The target is a bacterial stress-response A/B barrel domain-containing protein.

Target sequence: MIRHTVTFKLKHEAGTPQEQAFLAKAQALALIPGVEKFEVLKQISTKNDYDFGLSMEFVSQAEYDAYNQHPEHVSFVENVWMVEVLSFMEIDYLVES

Starting nanobody sequence: DVQLVESGGGLVQAGGSLRLSCAASGFTFSDYNMYWGRQAPGKGREWVSGILPNGGITAYASSVKGRFTISRDNAKNTLYLQMNNLKPEDTALYYCARPKGIGSSRLAYWGQGTQVTVSS

Structure prediction before any mutation:
């Protein structure tokens, strides 16, 4: 089980319609085949400057690879993520039973 | 016993439109992500579109984006696919699908499908 997480800061000001629109576009990633336990999260730690997080799981590396290559994911990265995200950090985990 | 019954397919000229319906029963429809897929002759199943339980968030394959619109009516336990500007390559058996469980995108149940044929 792979837990894919990313924390990020948007170029949009907090509370704006543009911020809400980004988060709604990110929510659509939950529909890509193989995605489990998808969450859009608010980052609340005072030890970093990120605003939000995405979290999801894949049962295998093959399903994670298929997600990364899925046209909906590629489109989101190219047309939304690269345009609207100021900074981010990706942290992936192997989930042990 | 999960049942998914598609309807609304048919023969249409290129550039035309069709609206597909999927009647769902045997489960709490409003709790599940729902999907449309298709299978062209001699090819594997292709993911077409998906929709979250509340209907507010949708996703589409790049080949249909801007032309197809998925929607749902949770009061009627019905999933829809509005297909506009149809092309010959859209010719396929169209089926609706339900995932294995709530919050899952791993498909497990399919209907028998409805045939869509687009003539050039």

Every structure and every effect on binding described here is computed, not measured.

The first step, N33→Q in the binder's CDR1, is predicted to improve binding. Asparagine rests against target L31. Glutamine keeps that contact and adds a hydrogen bond to the backbone of target A30, probably because its extra methylene brings the amide within reach. Although binder R106 loses its contact with target E36, Q33 is carried forward in the running best.

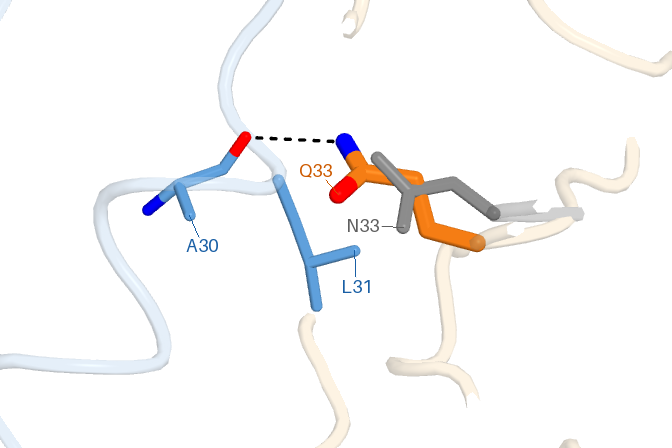
N33→Q beside target A30 and L31, with the old side chain in gray, the new one in orange and target residues in blue. The close-ups each come from a single predicted structure, whose polar contacts are dashed; only those that persist from model to model count as bonds in the text.

With G50→M in CDR2, the design ranks far worse. Glycine only grazes target L31, and the methionine variant cannot be placed reliably on the target. A long side chain may simply have no room here, so G50 stays.

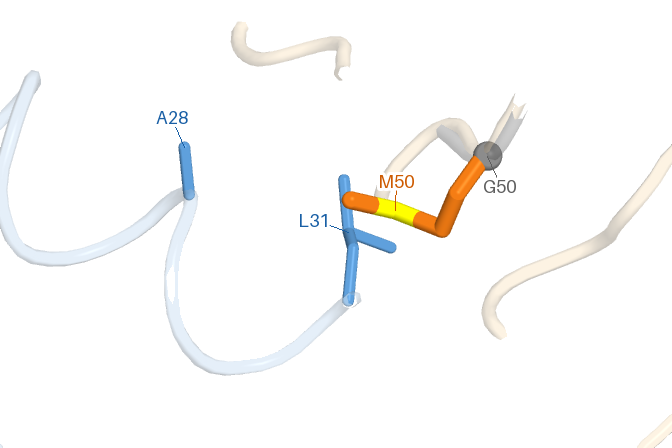
G50→M laid onto the earlier design's pose, near target A28 and L31.

In CDR3, S105→R is predicted to destabilize the complex severely. Serine hydrogen-bonds to the backbone of target loop residues I32, G34 and V35, whereas arginine yields no dependable binding geometry. A residue lying this close to the target's main chain probably has to be small.

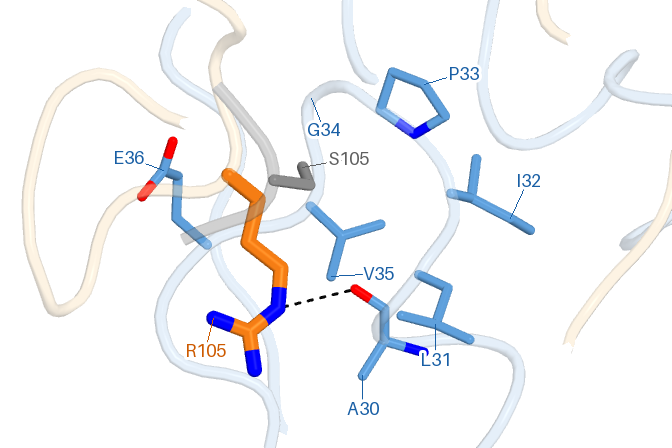
S105→R and the target stretch from A30 to E36.

Predicted affinity is much lower after L52→T in CDR2. Leucine lies against Q27 and L31 on a target helix; with threonine, the binder's placement becomes uncertain. The shorter, more polar side chain presumably cannot cover the same nonpolar surface.

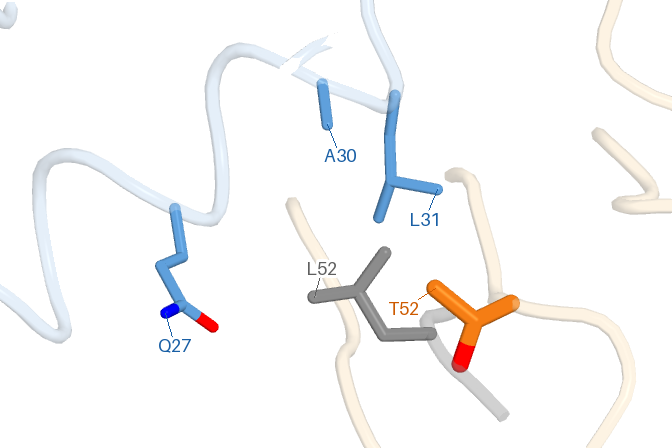
L52→T with target Q27, A30 and L31.

The next step, A59→R in CDR2, ranks far below the running best. Alanine sits against target L31 and E72. Arginine could in principle pair with that glutamate, but no convincing arrangement emerges, suggesting that a nearby opposite charge cannot make up for too much bulk.

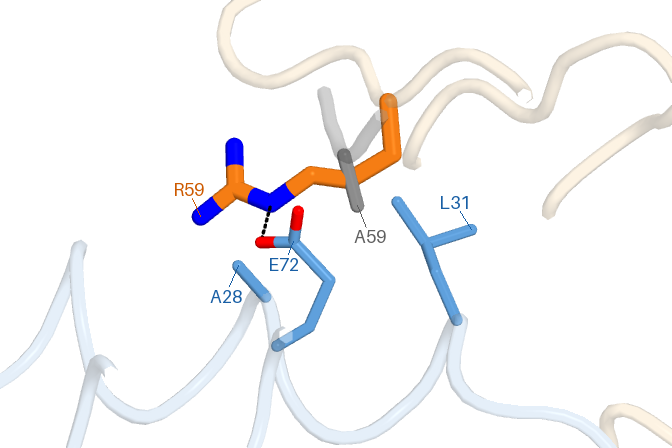
A59→R near target A28, L31 and E72.

Back in CDR1, Q33→W is predicted to impair binding greatly. Glutamine bonds to the backbone of target A30 and touches L31, while the tryptophan variant has no trustworthy bound structure. A large, rigid indole is probably a poor substitute for a slender, flexible amide. The running best still carries only N33→Q.

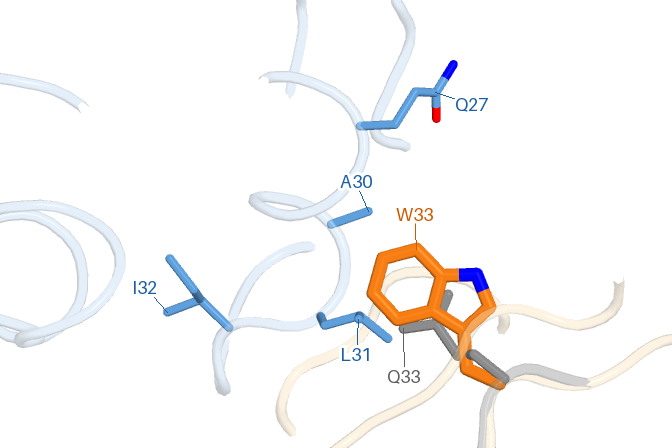
Q33→W laid onto the earlier design's pose, with target Q27, A30, L31 and I32.

The modelled interface improves with S105→G in CDR3. Serine's side-chain hydrogen bonds disappear, but the main chain keeps its bond to the backbone of target V35 and now also bonds to that of G34. Nearby, binder G103 gains a backbone-to-backbone bond with target K37, and binder R106 touches target E36 again. There are costs: binder A59 and Y60 lose their contacts with target E72, and R106 loses its salt bridge to target E63. Glycine's small size and flexibility may let CDR3 settle along the target's backbone, outweighing those losses. G105 joins the running best.

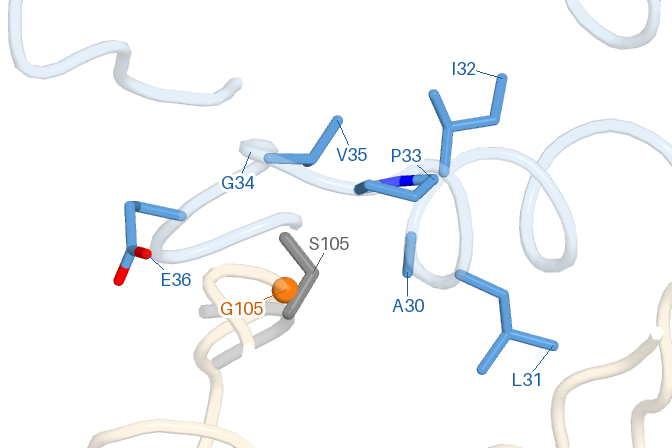
S105→G alongside target residues A30 to E36, including G34 and V35.

G103→N, in the same loop, is predicted to stabilize the complex. The backbone bond to target K37 survives, while the new side chain leans against K37 and hydrogen-bonds to the backbone of target F38. The short amide appears to extend the interface without disturbing the main-chain pairing. N103 is kept, together with Q33 and G105.

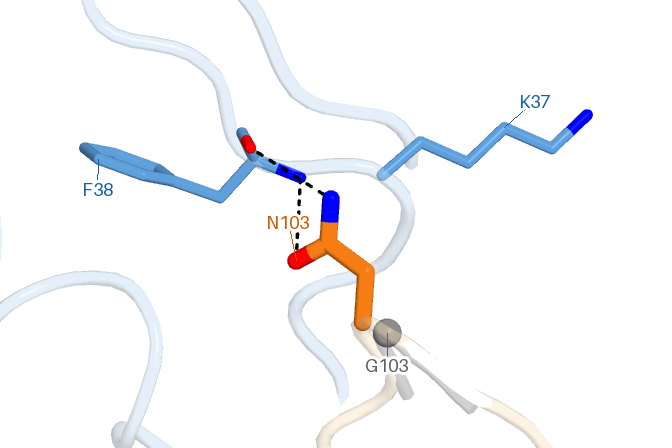
G103→N with target K37 and F38.

After Y35→W in CDR1, the modelled interface deteriorates sharply. Tyrosine both touches target L31 and hydrogen-bonds to its backbone. Tryptophan does neither and lies against target P33 instead. Binder A59 regains contact with target E72, but that apparently cannot replace a ring and hydroxyl well placed on L31.

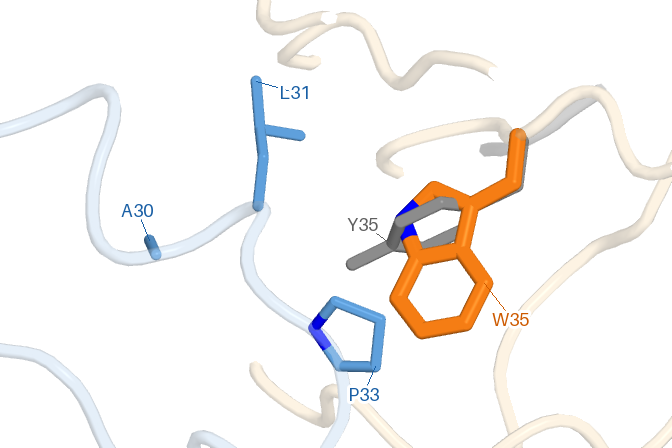
Y35→W near target A30, L31 and P33.

Mutating CDR3 with G105→F gives a far lower predicted affinity. Glycine pairs its main chain with target G34 and V35, and phenylalanine leaves the binding mode unresolved. Taken with the serine and arginine results, this suggests that bulk, charged or not, obstructs the close approach of the two backbones.

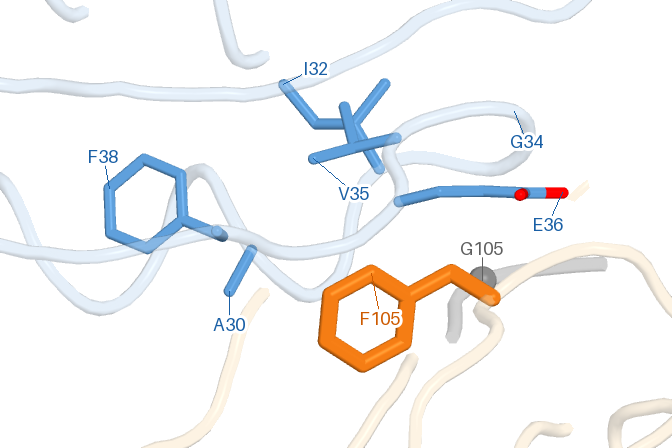
G105→F among target A30, I32, G34, V35, E36 and F38.

I57→Y in CDR2 ranks worse. Isoleucine nestles against A24, Q27 and A28 of the target helix, whereas tyrosine keeps A24 and Q27 but loses A28. A branched aliphatic side chain may fit around these small alanines better than a flat ring does.

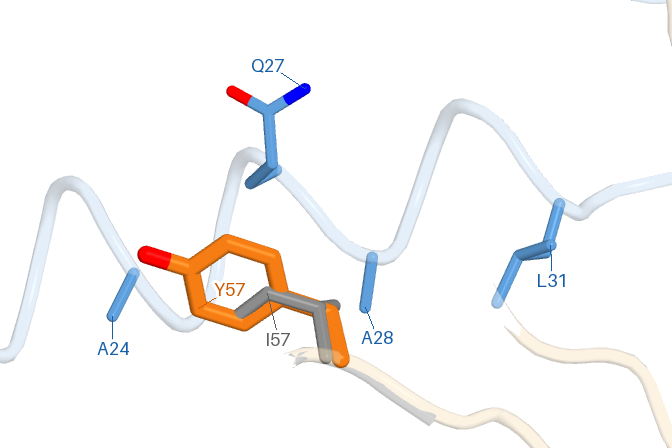
I57→Y beside target A24, Q27, A28 and L31.

The CDR3 mutation N103→F is predicted to impair binding strongly. The main-chain bond to target K37 remains, but both the packing against K37 and the hydrogen bond to target F38 vanish. Phenylalanine has no polar group to offer that backbone, which likely accounts for part of the drop.

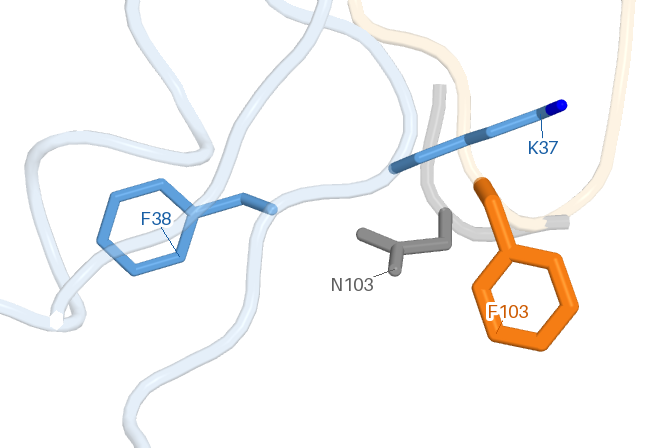
N103→F next to target K37 and F38.

With I57→F in CDR2, predicted affinity falls steeply. Like tyrosine, phenylalanine touches target A24 and Q27 and gives up isoleucine's contact with A28, supporting the idea that a ring has an unsuitable shape here. The contacts do not explain why the penalty is larger than for tyrosine.

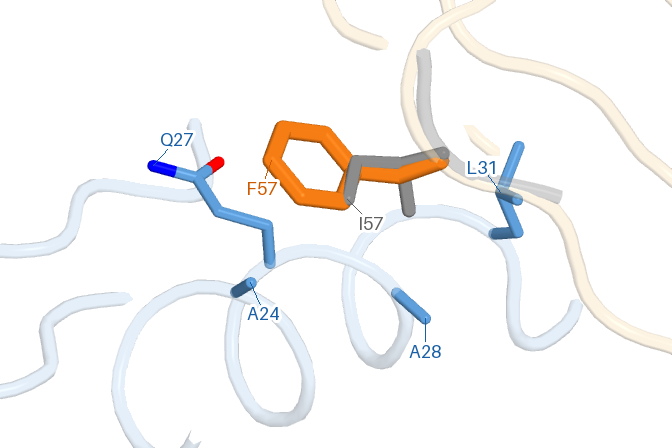
I57→F with target A24, Q27, A28 and L31.

N103→L in CDR3 is predicted to destabilize the complex. Leucine retains the backbone bond to target K37 but loses asparagine's side-chain contacts with K37 and F38; elsewhere, binder R106 gains a backbone hydrogen bond to target E36. Because leucine is close to asparagine in size, the result points to the amide's polarity as the useful feature.

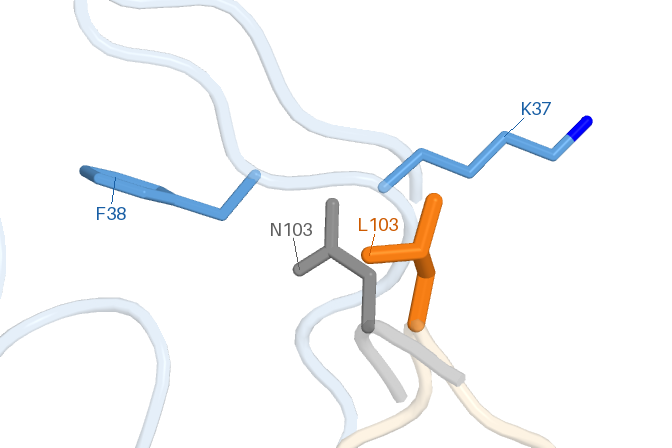
N103→L beside target K37 and F38.

At the neighboring position, S104→G ranks below the running best. Serine hydrogen-bonds to target E36, while glycine merely brushes V35 and E36. The effects spread: binder N103 loses its bond to target F38, and binder R106 leaves target E36 and V59 while coming to rest against E63. Binder Y35 also picks up target P33. The serine hydroxyl may therefore help hold the surrounding loop in position.

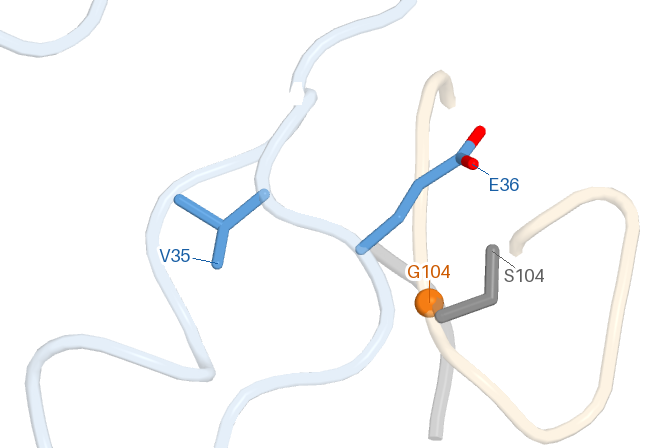
S104→G with target V35 and E36.

Predicted affinity is lower with Q33→K in CDR1. Like glutamine, lysine bonds to the backbone of target A30 and touches L31, so the local contacts do not explain the result. Farther away, binder N103 loses its bond to target F38, while binder G105 and R106 gain backbone bonds to target E36. That rearrangement, or the cost of partly burying a charge, could be responsible.

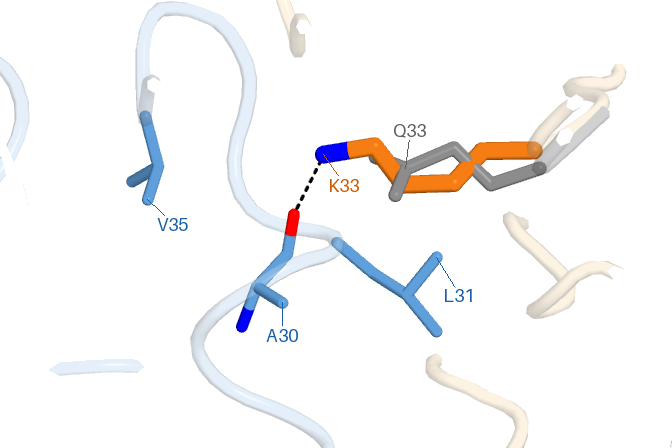
Q33→K near target A30, L31 and V35.

N54→S in CDR2 leaves the ranking essentially unchanged. Neither residue makes a lasting contact with the target, which is probably why exchanging these small polar side chains matters so little. The running best keeps N54.

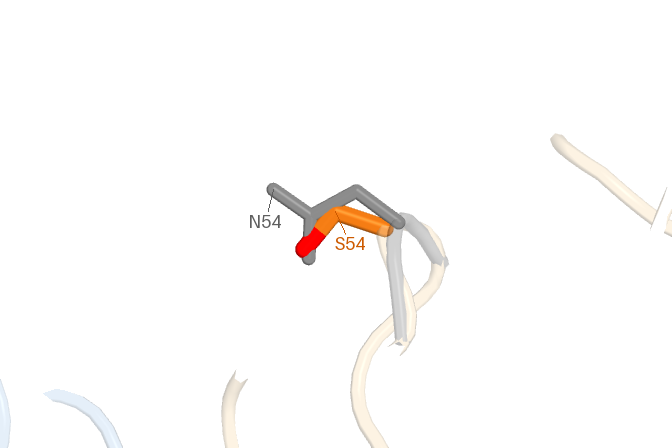
N54→S, with no target residue close enough to be drawn.

Y35→M in CDR1 makes the modelled interface deteriorate greatly. Tyrosine's packing and hydrogen bond at target L31 are lost, and methionine finds no steady partner, although binder R106 gains a backbone bond to target E36. Since neither a larger aromatic nor a flexible nonpolar chain substitutes, the site seems to need tyrosine's particular combination of shape and hydroxyl.

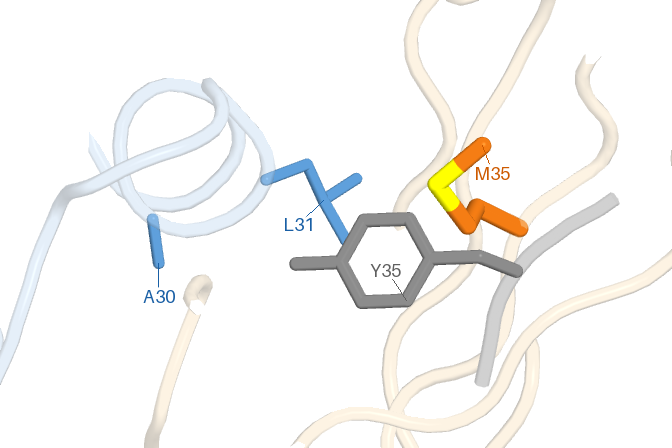
Y35→M beside target A30 and L31.

The best design overall carries N33→Q/G103→N/S105→G. It ranks far better than the starting nanobody, and its interface is predicted with confidence.

Final nanobody sequence: DVQLVESGGGLVQAGGSLRLSCAASGFTFSDYQMYWGRQAPGKGREWVSGILPNGGITAYASSVKGRFTISRDNAKNTLYLQMNNLKPEDTALYYCARPKGINSGRLAYWGQGTQVTVSS

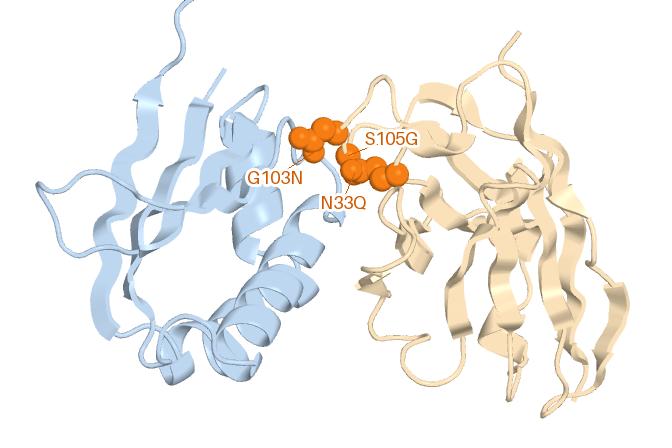
The whole final complex, with the target in pale blue, the binder in pale orange and the side chains that differ from the start as orange spheres.

The predictions favor a binder that covers the target helix around L31 and hydrogen-bonds along the loop that follows. At the helix, they favor glutamine at binder position 33 and tyrosine at 35, each touching target L31 while bonding to the target's backbone. Aliphatic side chains suit the adjoining surface, with binder L52 on target L31 and binder I57 against target A24, Q27 and A28. Binder G50 and A59 appear best left small.

Along the target loop, the preferred binder residues are a short amide at 103 for target K37 and F38, serine at 104 for target E36, and glycine at 105 for main-chain pairing with target G34 and V35. In the final model, binder R106 again forms a salt bridge with target E63, binder K65 forms one with target E72, and binder W47 lies against target P33, H70 and E72. These positions are never mutated, so their importance is untested.

The predictions argue against bulky residues at binder positions 50, 59 and 105, tryptophan or lysine at 33, aromatic rings at 57 and large nonpolar side chains at 103. They also disfavor replacing Y35 or trimming L52 or S104. Above all, they reward a close fit, with neutral polar groups placed where they can reach the target's backbone.